A tryptophan sits on a strand of the target, a Streptomyces ricin B lectin domain-containing protein, with an arginine nearby and a glycine-containing loop just before it. Against this site lies a 71-residue minibinder, which meets it with its first and third helices. Every structure and binding outcome here comes from computer prediction, and none has been measured in an experiment.

Target sequence: MRGTAALAFAALPLLATSQSGYAADHAPEHASAAGPRADFDIRSALHDKCLATNGDNVEVQTCRGTGNQLWFWEGGKLRNRAELHCLDVRNGEIDAPAQAVGDCHGLANQQWKLEGSWLRSGVNRQCLSIQENGDPSEHAGINVRDCANVAWQFWKMPPE

Starting binder: QFKDPDELQSKIHSLIKEIKENNDDINSPAYAELKEILKKQDEGMKKNFESSAQNYGIDQKVVEQLKKEIQ

This is the structural model for those sequences.
Amino acid sequence: MRGTAALAFAALPLLATSQSGYAADHAPEHASAAGPRADFDIRSALHDKCLATNGDNVEVQTCRGTGNQLWFWEGGKLRNRAELHCLDVRNGEIDAPAQAVGDCHGLANQQWKLEGSWLRSGVNRQCLSIQENGDPSEHAGINVRDCANVAWQFWKMPPE
Amino acid sequence: QFKDPDELQSKIHSLIKEIKENNDDINSPAYAELKEILKKQDEGMKKNFESSAQNYGIDQKVVEQLKKEIQ
Repeated sequence: MRGTAALAFAALPLLATSQSGYAADHAPEHASAAGPRADFDIRSALHDKCLATNGDNVEVQTCRGTGNQLWFWEGGKLRNRAELHCLDVRNGEIDAPAQAVGDCHGLANQQWKLEGSWLRSGVNRQCLSIQENGDPSEHAGINVRDCANVAWQFWKMPPE
Repeated sequence: QFKDPDELQSKIHSLIKEIKENNDDINSPAYAELKEILKKQDEGMKKNFESSAQNYGIDQKVVEQLKKEIQ
């Protein structure tokens, strides 16, 4: 008799541990060949909500692991898994809303760089921010603002 | 100590990277310098440090030790 059910457990921990910073940590940092894209969530340090698409809008939502909350790096662009839209600063303007657009041209307003916990846009190096200085609402919108030491501008995600 | 939040963040980020480059060595000068900077910072900056260290792949045990030391 035996048995049993415990056997199913062996598989799951491996998947859970491989998703986080492991790939970045175990890959040779500067020799990281182009492996398959690793999808990841982008979590705000404010309340651990996830950067998400809702149509062309970008907002924070409770994290669910759904495709609209999964992103990947592509040549300085951040693309969403659901519709392959690119994270974009509207019209390339300072202080503009962030949006998700299908035309992934890769110009400055679709270029991003993670510097510590700041996700900085090619538009004047502004930081991705939750609206209204940290609106705690589900579905709170996202914009870019001058970088400050505030939790609504801190994002947990792997670097490129 | 730092007038500009961007300058403070840049210094913290560079120290985190240096710690990572030294195999997360808690005896390194970068670790000691980061500890002294963070002791002077508020809870928001300590959360920033934690997020940044996770992003750079610092060993979580080292992150937790530093968090304890800067209480």

Each design changes the running best, initially this starting binder. Changed residues always belong to the binder, and the residues they touch belong to the target.

What does Ser51Leu do, given that this serine on helix 3 rests against the target's Lys156? Computed binding goes up sharply, and the design becomes the running best. Leucine keeps the lysine contact and also reaches Phe154. The aromatic ring and the hydrocarbon stem of the lysine probably suit a nonpolar partner better than a small hydroxyl.

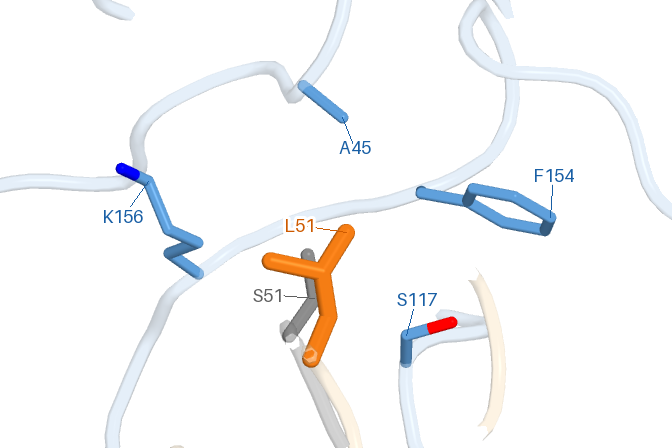
Ser51Leu is shown with the old side chain gray, the new one orange, and target residues Ala45, Ser117, Phe154 and Lys156 blue. Each close-up shows one of several predicted models, with close polar atoms joined by dashes; the text follows the consensus of the predictions, so the two can differ.

On helix 1, Asp6 forms a salt bridge with Arg120, while Gln9 lies against Trp118 and hydrogen-bonds to the Glu115 backbone. How does Asp6Tyr/Gln9Tyr fare? It is a far poorer predicted binder, with no reliable placement on the target. Lost charge and added bulk are both plausible causes, but this design cannot separate the two changes.

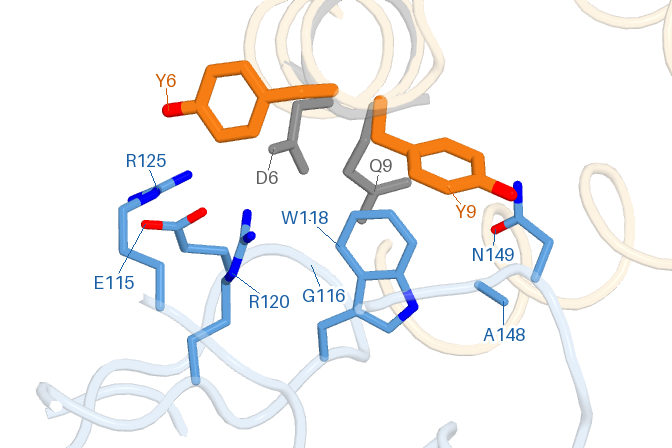
Asp6Tyr/Gln9Tyr is overlaid on the earlier pose, near target residues Glu115, Trp118 and Arg120.

What if only the partner of Arg120 changes, through Asp6Trp? The predicted effect is strongly negative, and the binder's position is uncertain. A change at this position alone can therefore do great harm, perhaps because a large neutral ring cannot replace a carboxylate beside arginine.

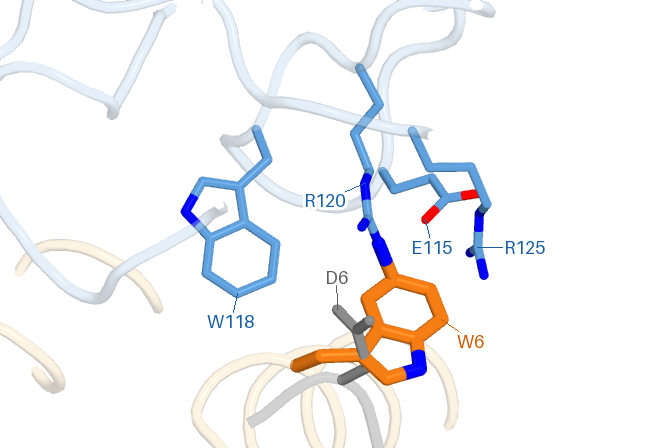
Asp6Trp appears with target residues Glu115, Trp118, Arg120 and Arg125.

Met45 leans on Asn149, and Gln54 only grazes Lys156. What comes of Met45Val/Gln54Lys? This is a better predicted binder, and both changes are carried forward. Val45 just brushes Asn149, and Lys54 has no lasting contact. Elsewhere, the binder's Asn48 gains a hydrogen bond to the Ser117 backbone, while its Tyr56 loses one to the Gly116 backbone. These contacts do not clearly explain the gain, and neither change can take the credit alone.

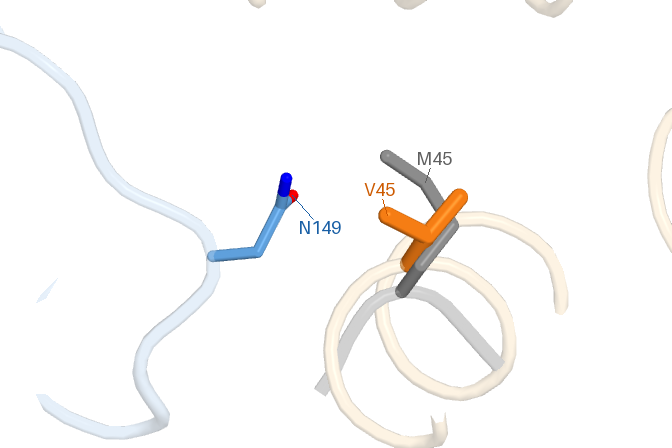
Met45Val is drawn beside the target's Asn149.

Asn55 sits against Leu114 and hydrogen-bonds to the backbone of Gly116, Trp155 and Met157. What happens with Asn55Arg? Computed binding goes down steeply, and no dependable pose emerges. A short amide can both donate and accept hydrogen bonds, whereas arginine's side chain only donates and is probably too long for this space.

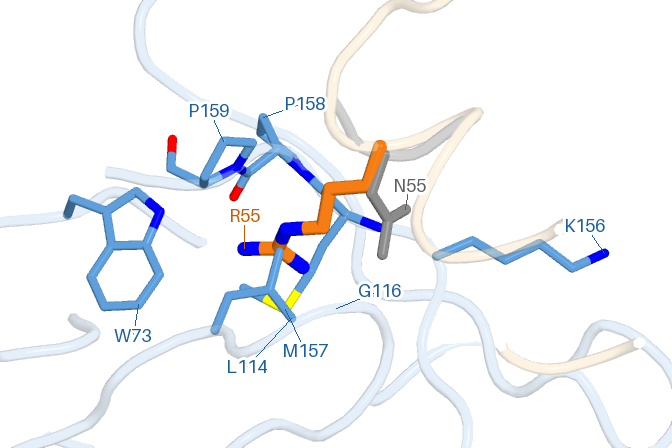
Asn55Arg is superimposed on the earlier pose, with target residues Leu114, Gly116 and Met157.

How about Gln9Phe/Ser52Asn, where the glutamine touches Trp118 and the Glu115 backbone, and the serine rests on Gly116 while hydrogen-bonding to the Ser117 backbone? The design is a much poorer predicted binder and cannot be placed with confidence. Phenylalanine gives up a polar group and asparagine may crowd the loop, so either could be responsible.

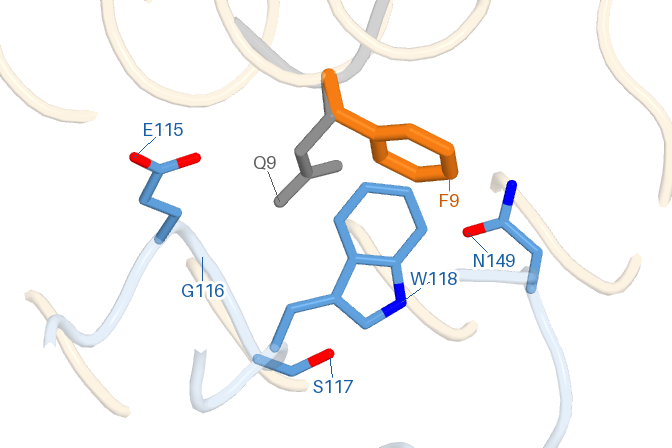
Gln9Phe is laid onto the earlier pose, near target residues Glu115, Trp118 and Asn149.

Lys11, on helix 1, makes no persistent contact with the target. What does Lys11Arg bring? Computed binding stays about level, and the running best keeps its lysine. Arginine finds no steady partner either, as seems reasonable for a charge-preserving swap outside the interface.

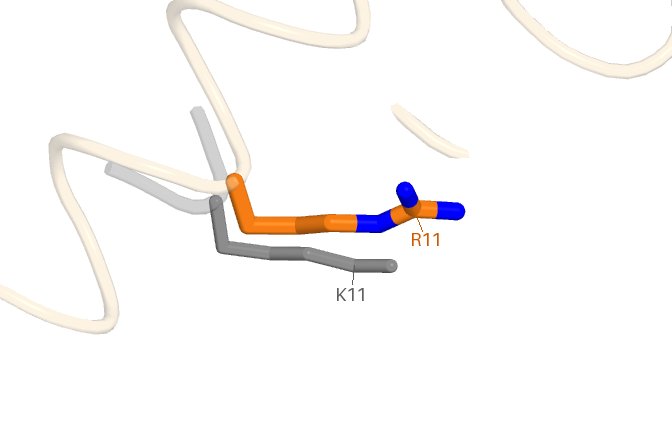
Lys11Arg is shown with no target residue close enough to draw.

Asn48 hydrogen-bonds to Ser117 and Asn149 and touches Phe154, while Asn55 engages the target backbone beside Leu114. Where does Asn48Met/Asn55Ile lead? The predicted effect is large and negative, leaving no trustworthy pose. Neither new side chain can reproduce an amide's hydrogen bonds, which likely matters, although the share of each change is unknown.

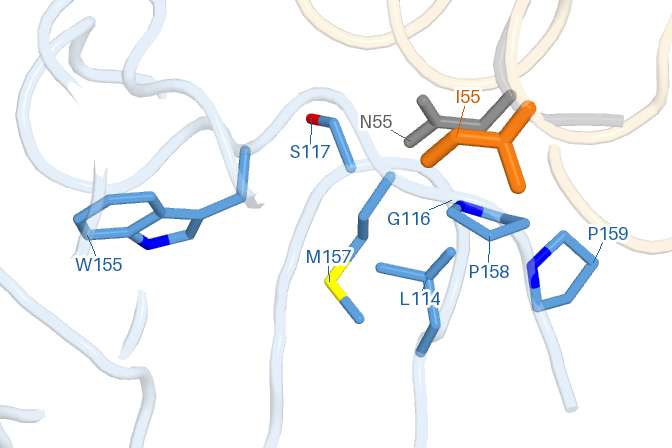
Asn55Ile is overlaid on the earlier pose, among target residues Leu114, Gly116, Trp155 and Met157.

And Asp6Ile, which puts a branched hydrocarbon in place of the acid paired with Arg120? It is a poorer predicted binder, though the drop is smaller than with tryptophan. Isoleucine settles against Trp118 and Arg120, but this packing apparently does not repay the lost salt bridge.

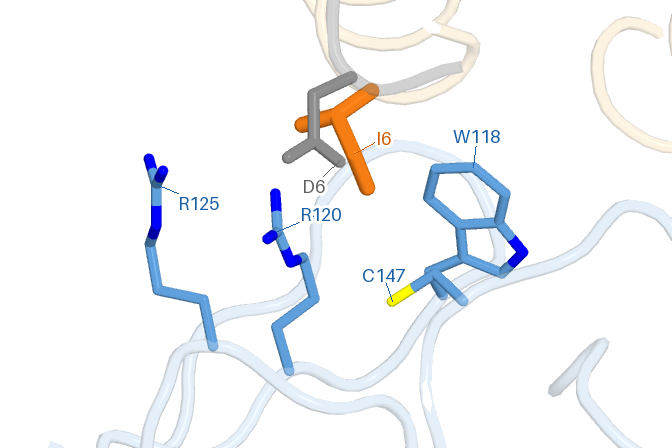
Asp6Ile appears with target residues Trp118, Arg120, Arg125 and Cys147.

What follows from Asn55Asp, which keeps the shape of the residue bonded to the backbone of Gly116, Trp155 and Met157? Computed binding goes down a long way, and the arrangement of the complex is unresolved. Aspartate lacks the amide's donor group and may set a negative charge against backbone carbonyls, which suggests that shape alone is not enough.

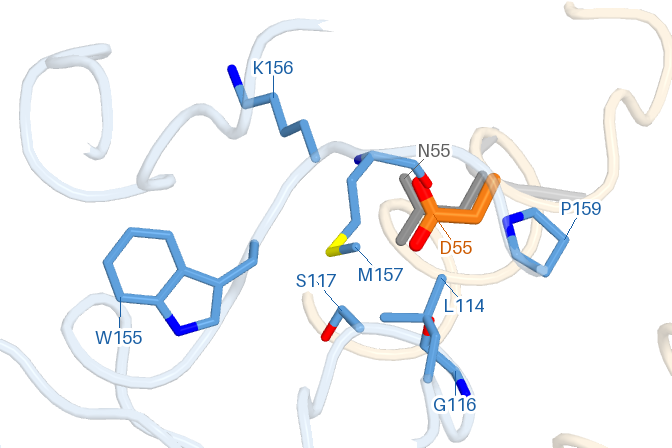
Asn55Asp is set onto the earlier pose, with target residues Gly116, Trp155 and Met157.

With Asp6 paired to Arg120 and Leu51 lying against Phe154 and Lys156, how does Asp6Trp/Leu51Thr compare? It is a far poorer predicted binder, without a convincing pose. Asp6Trp is already very costly by itself, so this says little about threonine at position 51.

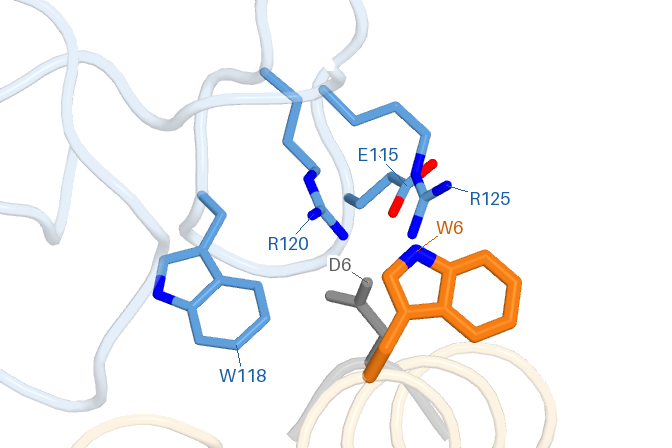
Asp6Trp is superimposed on the earlier pose, near target residues Trp118 and Arg120.

What about Leu51Val alone, shortening the side chain that meets Phe154 and Lys156? The predicted effect is positive, and this becomes the running best. Valine keeps both contacts and adds Ser117. The binder's His13 now touches Gly116 and its Tyr56 regains the hydrogen bond there, while its Gln9 and Asn48 lose their bonds to the backbone of Glu115 and Ser117, respectively. A compact nonpolar group may cover the patch while letting the helices settle a little differently.

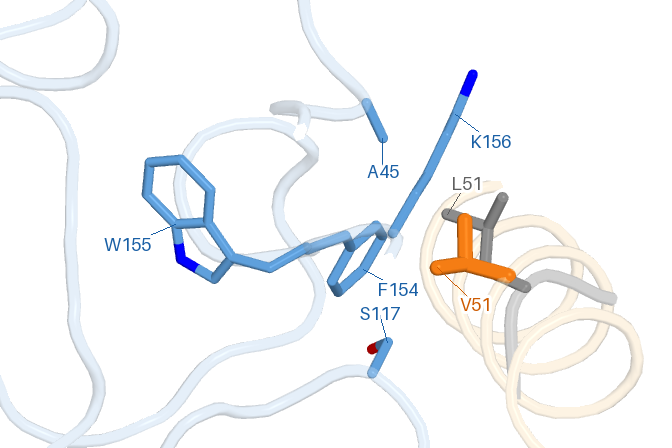
Leu51Val is drawn with target residues Ser117, Phe154 and Lys156.

Gln9 now simply rests on Trp118. What is the effect of Gln9Arg? Computed binding goes down heavily. Arginine still lies against the tryptophan, but the binder's His13 loses its contact with Gly116. A positive charge near the target's Arg120 may be unwelcome, though the contacts alone hardly explain so large a drop.

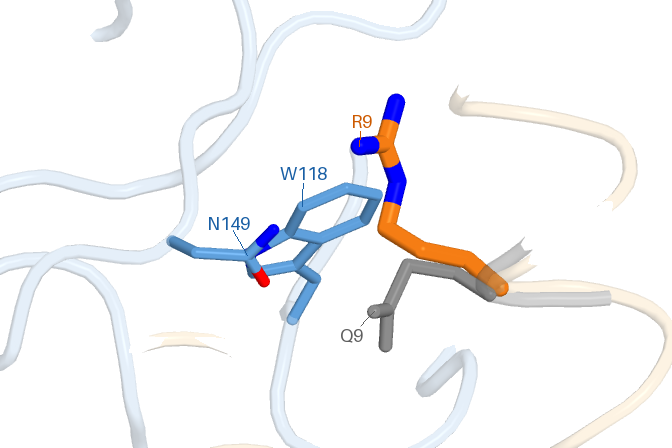
Gln9Arg appears beside target residues Trp118 and Asn149.

How does Asn55Ser fare, with a smaller polar group where asparagine meets Leu114 and the surrounding target backbone? The predicted effect is severely negative, and the binder has no clear placement. A short hydroxyl probably cannot bridge Gly116, Trp155 and Met157 as the amide does.

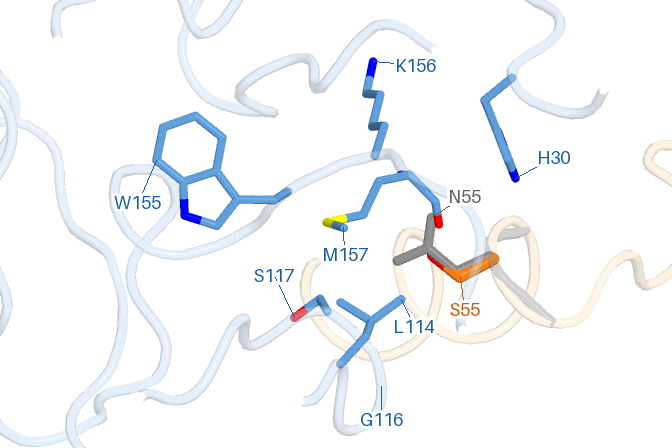
Asn55Ser is laid onto the earlier pose, among target residues Leu114, Gly116, Trp155 and Met157.

Ser52 sits on Gly116 and hydrogen-bonds to the Ser117 backbone. What does Ser52Phe give? The result is a much poorer predicted binder. Phenylalanine touches Gly116 but makes no hydrogen bond, and the binder's His13 and Tyr56 both lose hold of that glycine. The ring seems to wedge its neighbors away from the loop.

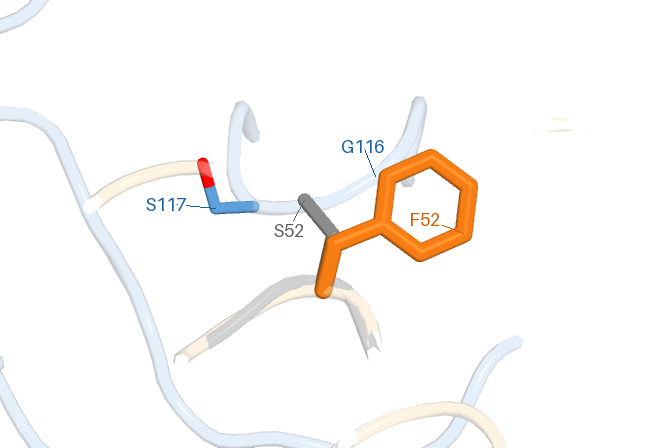
Ser52Phe is shown against target residues Gly116 and Ser117.

What if that same serine, facing Gly116 and Ser117, gains a methyl group through Ser52Thr? Computed binding is essentially unchanged, and the running best keeps serine. Threonine preserves both the glycine contact and the backbone hydrogen bond, which suggests that a small hydroxyl-bearing side chain is what fits.

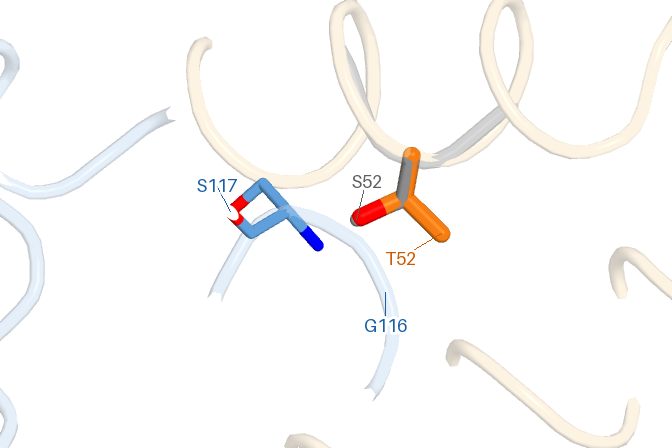
Ser52Thr is drawn with target residues Gly116 and Ser117.

The best design overall is Met45Val/Ser51Val/Gln54Lys relative to the start. It is a far better predicted binder than the starting design, and its interface is modelled with confidence.

Final binder: QFKDPDELQSKIHSLIKEIKENNDDINSPAYAELKEILKKQDEGVKKNFEVSAKNYGIDQKVVEQLKKEIQ

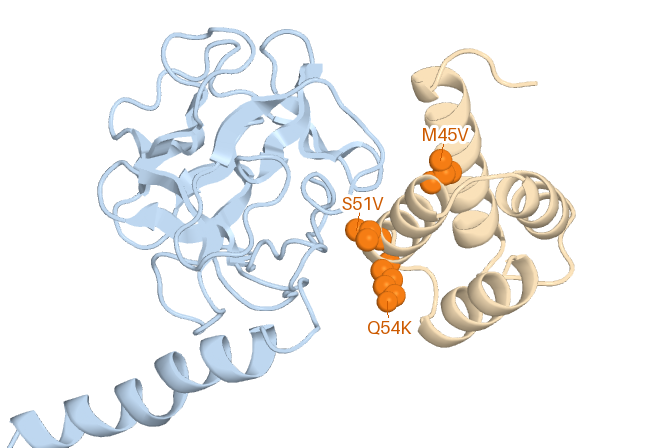
The whole final complex shows the target in pale blue and the binder in pale orange, with side chains that differ from the start as orange spheres.

So what does this target want from a binder? On helix 3, the predictions favor small polar side chains matched to the target's backbone. Position 55 calls for asparagine, bonded to Gly116, Trp155 and Met157, and position 52 for serine or threonine against Gly116 and Ser117. Beside them, position 51 suits a nonpolar residue over Phe154 and Lys156, with valine ahead of leucine and leucine well ahead of serine.

On helix 1, the predictions favor Asp6 opposite the target's Arg120 and Gln9 against its Trp118. The binder's His13, Asn48 and Tyr56 also support the interface, though none is changed alone, and its Val45 and Lys54 are favored only as a pair. The changes to avoid are those that remove the acid at position 6, put arginine at 9, bring a bulky ring to 52 or replace the amide at 55, even with a group of nearly the same shape.